Side-chain substitutions in a nanobody designed against AsbD

The target is AsbD, a petrobactin biosynthesis protein from Bacillales. The site is a largely helical surface with adjoining loops.

Target sequence: MTRQQLIKSIYDIMENSLELQTLSSFNEDARLNEDLYMDSIMVLQLILHIELDLGISIPDEVLVPRDFKTVGTLASFLEKQQKVV

Starting nanobody (VHH) sequence: QVQLVESGGGLVQAGGSLRLSCAASGNFPSIKGAGWYRQTPGSQRELVATIRLRAGSSAGNTNYVDSVKGRFTISGDNAKNTVYLQMSSLKPEDTAVYYCNLLILSSSGRELDNYWGQGTQVTVSS

Predicted complex (target, then binder):
Amino acid sequence: MTRQQLIKSIYDIMENSLELQTLSSFNEDARLNEDLYMDSIMVLQLILHIELDLGISIPDEVLVPRDFKTVGTLASFLEKQQKVV
Amino acid sequence: QVQLVESGGGLVQAGGSLRLSCAASGNFPSIKGAGWYRQTPGSQRELVATIRLRAGSSAGNTNYVDSVKGRFTISGDNAKNTVYLQMSSLKPEDTAVYYCNLLILSSSGRELDNYWGQGTQVTVSS
Repeated sequence: MTRQQLIKSIYDIMENSLELQTLSSFNEDARLNEDLYMDSIMVLQLILHIELDLGISIPDEVLVPRDFKTVGTLASFLEKQQKVV
Repeated sequence: QVQLVESGGGLVQAGGSLRLSCAASGNFPSIKGAGWYRQTPGSQRELVATIRLRAGSSAGNTNYVDSVKGRFTISGDNAKNTVYLQMSSLKPEDTAVYYCNLLILSSSGRELDNYWGQGTQVTVSS
């Protein structure tokens, strides 16, 4: 998937599976905790849905302190983790 | 159908320890993650700890709120479908109702569902 497709998939999971109420603040620079108001369990839900829906393996480092992670850094990480099918 | 049983709460002196348990039963392939939350009267429920559960490992990725780091340990037992919160060096400020939240893969394998426990009271006296 392209970076743009990954960002759209992240948005769709946040909207549909997590029912996140803060998506008006969504962009690549949005911090998951400070801007989208996701706590650690919501980040875990997002990661589990990414693995389930997209088939991309996500190592535990994505669960590091939220002030180091944005939508854009997650999308860049997913680009690198994708496996050729 | 999934059922949750929380246990292990009670009254303890400051500096003491408790272990909370959250056991899931029912027809489901796996628990994928969990959290412990706590709530005092007049406040919103706050996250205490989270764990990502992986097959064949007892050491999942964990995260803690700063106020409990070094004192609380979240863990899981995949064979028993149970998540634990080991609470040590307890303070009166830890007094709350504690809730587990389990992220369980549906029997279809296509959805993740949240299940909440009913809560267990922890009271820490000086």

On the target, the site comprises a helical stretch from Ser40 to Leu52, together with nearby Asp39, Ile58, Pro59, Asp60 and Leu63. Numbering is sequential along each chain and follows no antibody scheme. All structures, and the effect of every substitution, come from computational prediction rather than measurement. Each trial modifies the running best, initially the starting design, and is compared with it.

Trial 1. Arginine in place of Gly35 (CDR1) accompanies phenylalanine in place of Leu105 (CDR3). The glycine grazes target Ile41, and the leucine packs against target Leu52. The pair is likely to be highly detrimental to binding and is discarded. No reliable pose emerges. A long, charged side chain may be hard to accommodate beside Ile41, although the phenylalanine could also be responsible.

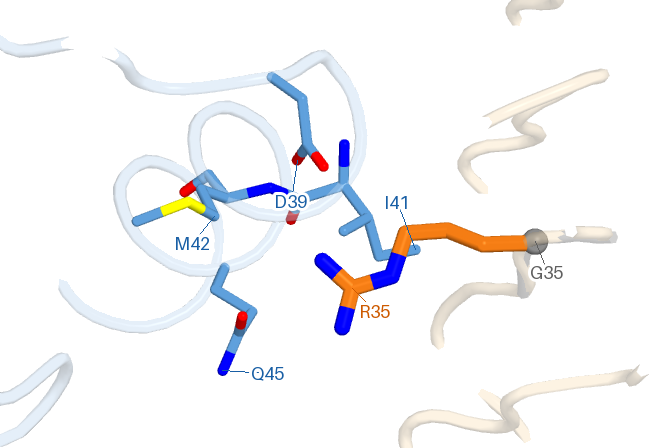
Arginine in place of Gly35, overlaid on the earlier pose near target Asp39, Ile41, Met42 and Gln45, with the old side chain gray, the new one orange and target residues blue. Each close-up shows one of several predicted models, with close polar atoms joined by dashes; some don't hold up in repeat predictions, and the text doesn't count them.

Trial 2. The binder receives tyrosine in place of Thr50 (CDR2), which rests on target Ser40 and Ile41, and leucine in place of Arg110 (CDR3), which brushes target Leu52. Together they impair predicted binding and are not kept. The variant cannot be placed with confidence; one possibility is that an aromatic ring overfills the space threonine occupies.

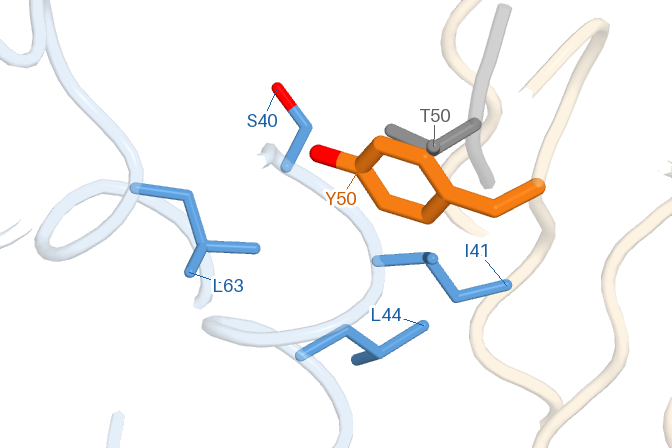
Tyrosine in place of Thr50, with target Ser40, Ile41, Leu44 and Leu63.

Trial 3. CDR1 takes phenylalanine in place of Lys32 and leucine in place of Ala34. The lysine lies against target Leu48, while the alanine just reaches target Ile41 and Leu44. The variant is computed to be far worse than the running best, which stands. Its pose is uncertain, but extra hydrophobic bulk evidently need not suit a hydrophobic surface, perhaps for lack of room.

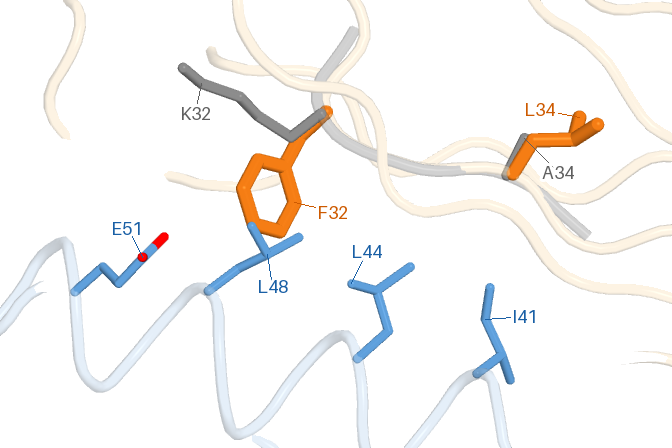
Phenylalanine in place of Lys32 and leucine in place of Ala34, overlaid on the earlier pose near target Ile41, Leu44, Leu48 and Glu51.

Trial 4. Isoleucine in place of Ala34, at the edge of target Ile41 and Leu44, is paired with serine in place of Gly109 (CDR3), which skims target Leu52. Introducing them sharply decreases predicted affinity, and both are dropped. There is no dependable pose. With trial 3, this suggests little space at binder position 34, though neither trial isolates it.

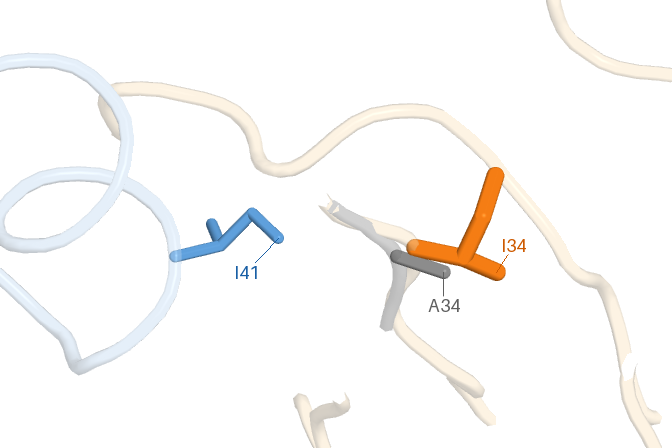
Isoleucine in place of Ala34, overlaid on the earlier pose beside target Ile41.

Trial 5. CDR3 carries serine in place of Asn101, which lightly touches target Ile41, and methionine in place of Leu112, which packs against target Leu48 and His49. The pair appears to impair modelled binding and is set aside. With no trustworthy pose the cause is unclear, but flexible methionine may fit the helix less snugly than branched leucine.

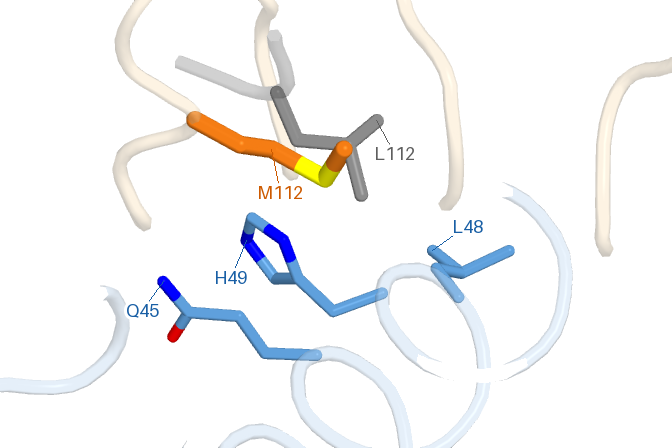
Methionine in place of Leu112, with target Gln45, Leu48 and His49.

Trial 6. The same positions take phenylalanine in place of Asn101, near target Ile41, and lysine in place of Leu112, against target Leu48 and His49. This is likely to be strongly detrimental to binding, and the running best is retained. The pose is again unresolved. A charge on the nonpolar patch could be costly, as could a large ring at binder position 101.

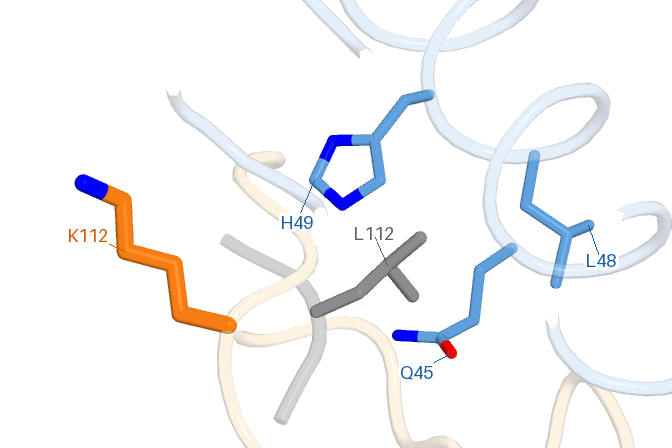
Lysine in place of Leu112, overlaid on the earlier pose near target Gln45, Leu48 and His49.

Trial 7. CDR3 has serine in place of Glu111 and asparagine in place of Asp113. The glutamate grazes target Leu52, and the aspartate has no stable target contact. The substitutions have essentially no effect on predicted binding and are not adopted. The serine still grazes Leu52 and the asparagine remains unengaged, suggesting that these negative charges contribute little.

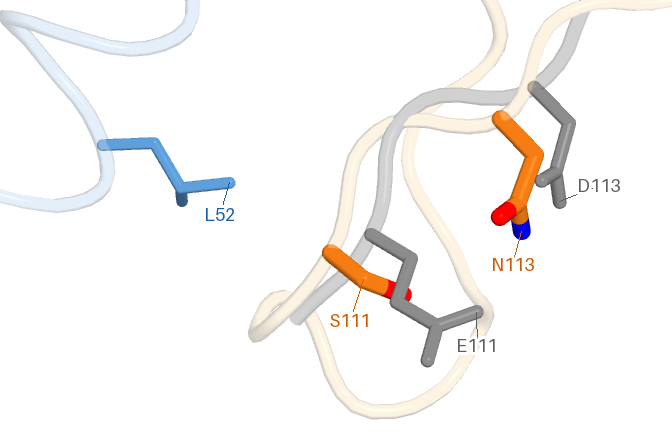
Serine in place of Glu111 and asparagine in place of Asp113, with target Leu52.

Trial 8. CDR1 takes serine in place of Ala34 and leucine in place of Gly35. Both original residues lightly touch target Ile41, and the alanine also reaches target Leu44. The variant is computed to be about equivalent to the running best, which stays. The serine only skims Leu44, while the leucine packs against target Ser40, Ile41 and Leu44. Binder Arg52 gains packing on target Ile47 and Leu48, and binder Asn114 on Ile41. However, binder Leu47 leaves target Asp39 and Ser40, and binder Thr50 leaves Ser40. Position 35 can thus hold a nonpolar side chain, but gains and losses seem to cancel.

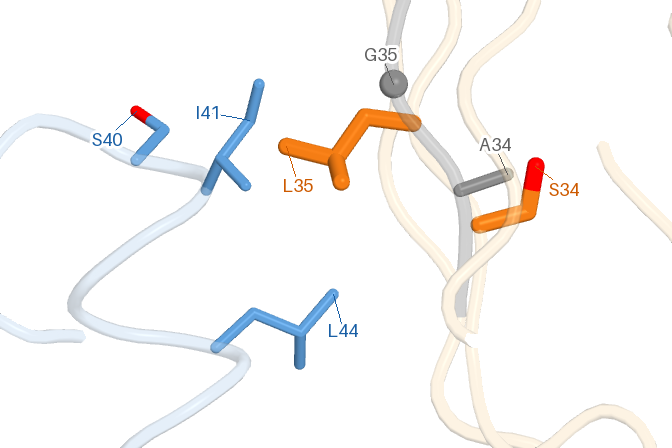
Leucine in place of Gly35 and serine in place of Ala34, with target Ser40, Ile41 and Leu44.

Trial 9. CDR3 receives threonine in place of both Ser108, which has no lasting target contact, and Glu111, which brushes target Leu52. Introducing them leaves predicted affinity about the same, and neither is carried forward. Contacts are unchanged, consistent with tolerant positions on the rim of the interface.

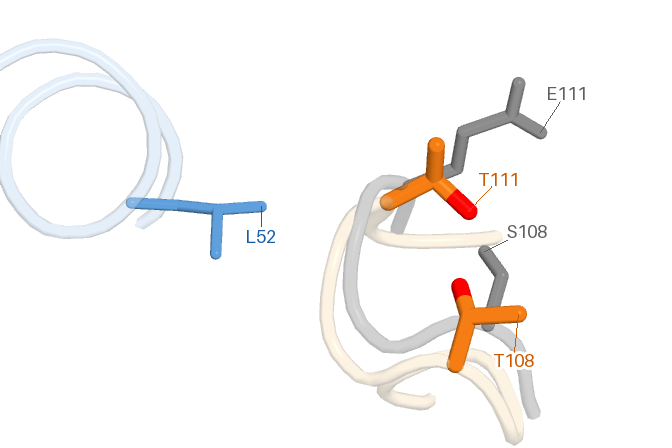
Threonine in place of Glu111 and Ser108, with target Leu52.

Trial 10. Proline in place of Gly35, near target Ile41, is combined with asparagine in place of Arg54 (CDR2), which forms a salt bridge with target Asp60. The combination appears to weaken modelled binding and is discarded. No convincing pose is found. Neutral asparagine cannot form the salt bridge, and proline may strain the backbone, so either could contribute.

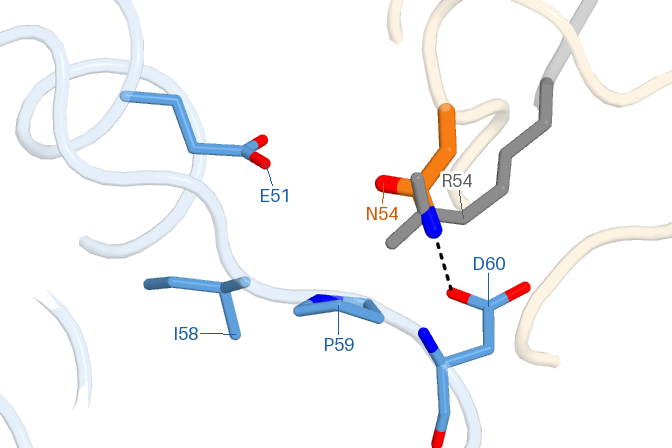
Asparagine in place of Arg54, with target Glu51, Ile58, Pro59 and Asp60.

Trial 11. CDR3 carries leucine in place of Gly109 and isoleucine in place of Arg110, both of which make only glancing contact with target Leu52. The pair is likely to be detrimental to binding and is not kept. The pose is uncertain, and the faint original contacts do not explain the loss. The loop may depend on a flexible glycine or an exposed polar residue.

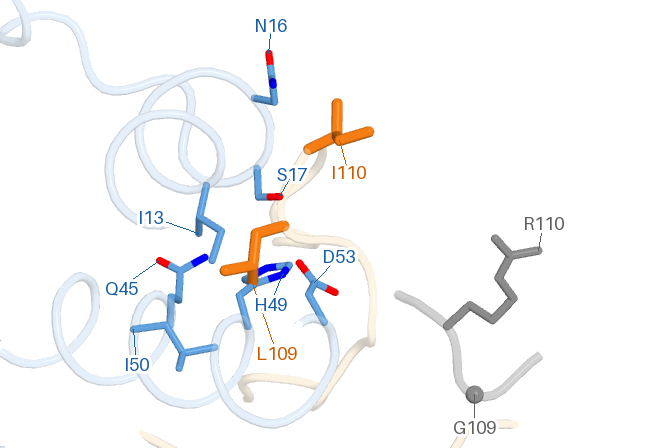
Leucine in place of Gly109 and isoleucine in place of Arg110, overlaid on the earlier pose near target residues including Gln45, His49, Ile50 and Asp53.

Trial 12. The binder takes leucine in place of both Gly33 (CDR1) and Arg52 (CDR2). The glycine grazes target Leu44. The arginine packs against Leu44, forms salt bridges with target Glu51 and Asp60, and hydrogen-bonds to the backbone of target Ile58. Together the substitutions greatly improve predicted binding, and this variant becomes the running best. Binder Leu33 now covers target Ile41, Leu44, Gln45 and Leu48, while binder Leu52 lies against target Leu48, Asp60 and Leu63. Binder Arg54 takes over the salt bridge to Glu51, binder Asn101 hydrogen-bonds to Gln45, and binder Leu47 gains packing on Ile41. Binder Lys32 leaves Leu48, and binder Leu47 and Thr50 leave target Ser40. The gain plausibly reflects better burial of the helix's nonpolar face while a single arginine serves the acidic residues.

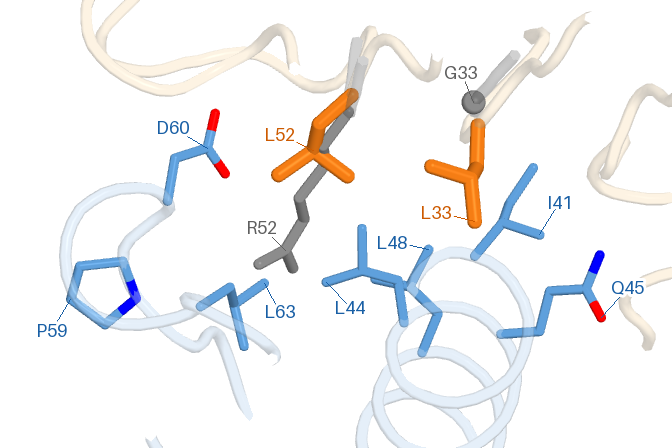
Leucine in place of Arg52 and Gly33, with target residues including Ile41, Leu44, Gln45, Leu48, Asp60 and Leu63.

Trial 13. CDR2 has arginine in place of Leu52, which packs against target Leu48, Asp60 and Leu63, and alanine in place of Gly56, which has no persistent target contact. The variant is computed to be far worse than the running best, so both substitutions are dropped. The restored arginine forms salt bridges with target Glu51 and Asp60 and touches Leu63, and binder Arg54 gains a hydrogen bond to target Ser57. The alanine stays unengaged. Added salt bridges therefore do not guarantee a gain: the two arginines may compete for the same partners, or the alanine may distort the loop.

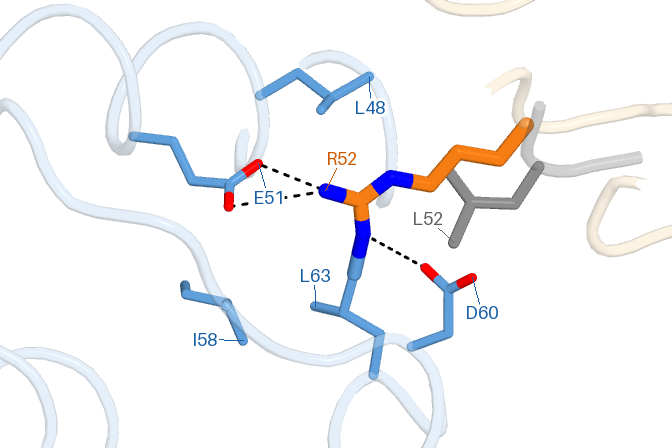
Arginine in place of Leu52, with target Leu48, Glu51, Ile58, Asp60 and Leu63.

Trial 14. Arginine in place of Ser30 (CDR1), which has no stable target contact, accompanies threonine in place of Glu111, which skims target Leu52. Introducing them increases predicted affinity, and both enter the running best. The arginine makes no steady contact and the threonine still only skims Leu52, so contacts do not explain the gain. A more positive binder might suit this acidic target, although removing Glu111 brought no benefit in trials 7 and 9.

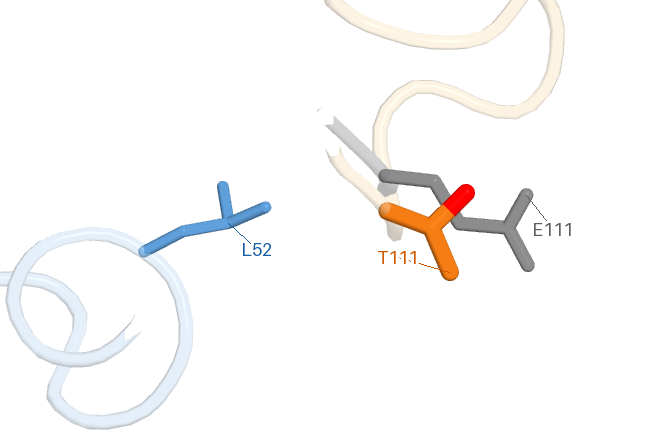
Threonine in place of Glu111, with target Leu52.

Trial 15. The binder carries asparagine in place of Leu33 and phenylalanine in place of Leu112. The first leucine covers target Ile41, Leu44, Gln45 and Leu48, and the second now spans target Leu48, His49 and Leu52. The pair appears to impair modelled binding severely and is discarded. No reliable pose remains. A polar amide probably suits the nonpolar face poorly, and a rigid ring may not fit where leucine does.

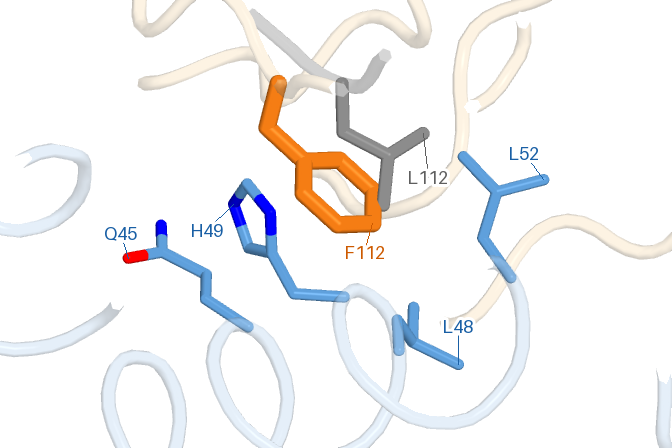
Phenylalanine in place of Leu112, overlaid on the earlier pose near target Gln45, Leu48, His49 and Leu52.

Trial 16. Alanine in place of Pro29 (CDR1) is paired with glycine in place of Ser57 (CDR2). The proline has no lasting target contact, whereas the serine hydrogen-bonds to target Asp60. The pair is likely to be detrimental to binding, and the running best stands. Neither new residue engages the target. Binder Arg54 gains packing on Asp60, but binder Tyr37 loses its packing on target Asp39. The missing hydroxyl, or looser loops, could account for the decline.

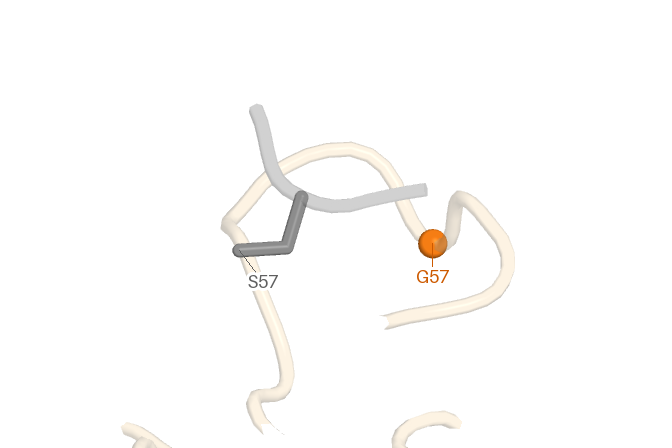
Glycine in place of Ser57, with the earlier binder overlaid on the new pose and no target residue close enough to draw.

Trial 17. CDR2 takes isoleucine in place of Thr50, which rests on target Ile41, and asparagine in place of Arg54. The arginine packs against target Leu48, forms salt bridges with target Glu51 and Asp60, and hydrogen-bonds to the backbone of target Ile58. The substitutions markedly impair predicted binding and are not kept. The isoleucine reaches target Leu44 as well as Ile41, and binder Leu52 regains packing on Leu48, while binder Leu47 leaves target Asp39. The asparagine makes only faint contact with Leu48, Glu51 and Asp60. Loss of the arginine's polar network is the likeliest cause, in keeping with trial 10.

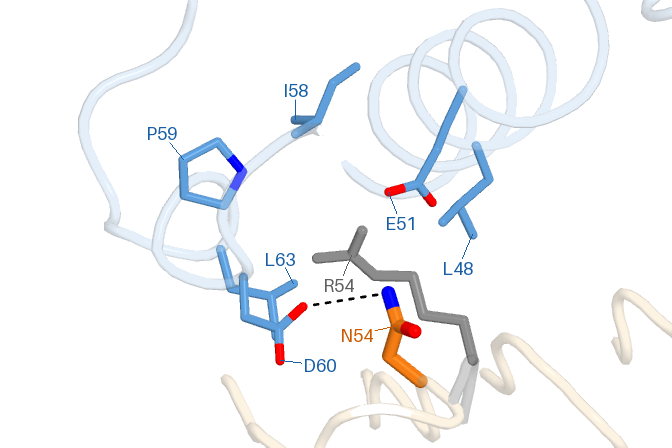
Asparagine in place of Arg54, with target Leu48, Glu51, Ile58, Pro59, Asp60 and Leu63.

The best design overall comes from trial 14. It has arginine in place of Ser30, leucine in place of Gly33 and Arg52, and threonine in place of Glu111. It is predicted to bind far better than the starting design, with moderate confidence in the modelled interface.

Final sequence: QVQLVESGGGLVQAGGSLRLSCAASGNFPRIKLAGWYRQTPGSQRELVATILLRAGSSAGNTNYVDSVKGRFTISGDNAKNTVYLQMSSLKPEDTAVYYCNLLILSSSGRTLDNYWGQGTQVTVSS

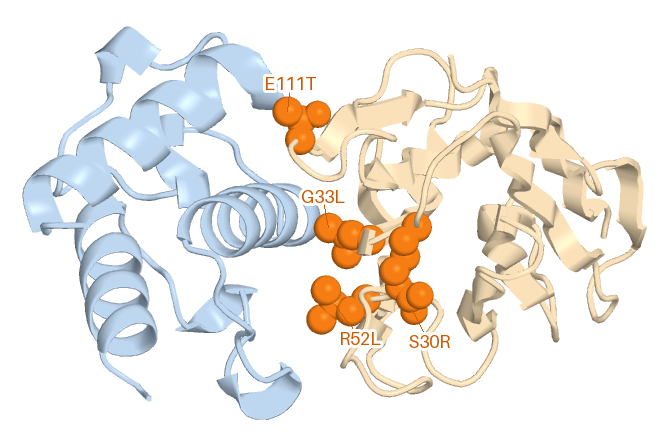
The final complex, with the target pale blue, the binder pale orange and side chains that differ from the start shown as orange spheres.

For this target, the predictions favor medium-sized aliphatic side chains along the helical face from Ile41 to Leu52, supplied by binder Leu33, Leu103, Leu105 and Leu112. Binder Tyr37, Leu47 and Thr50 pack against the Ile41 end, with the tyrosine also hydrogen-bonding to target Asp39. The polar edges call for specific partners: binder Arg54 for target Glu51, Asp60 and the Ile58 backbone, binder Ser57 and Asn61 for Asp60, and binder Asn101 and Asn114 for target Gln45. Leucine is favored over arginine at binder position 52, although it is not among the final model's main contacts.

Because every trial pairs substitutions, advice on single positions is tentative. The predictions disfavor bulk at binder position 34, a polar residue at 33, removal of Arg54 or Ser57, and the tested replacements for Thr50, Asn101, Gly109, Arg110 and Leu112. Binder positions 108, 111 and 113 appear to tolerate small polar side chains.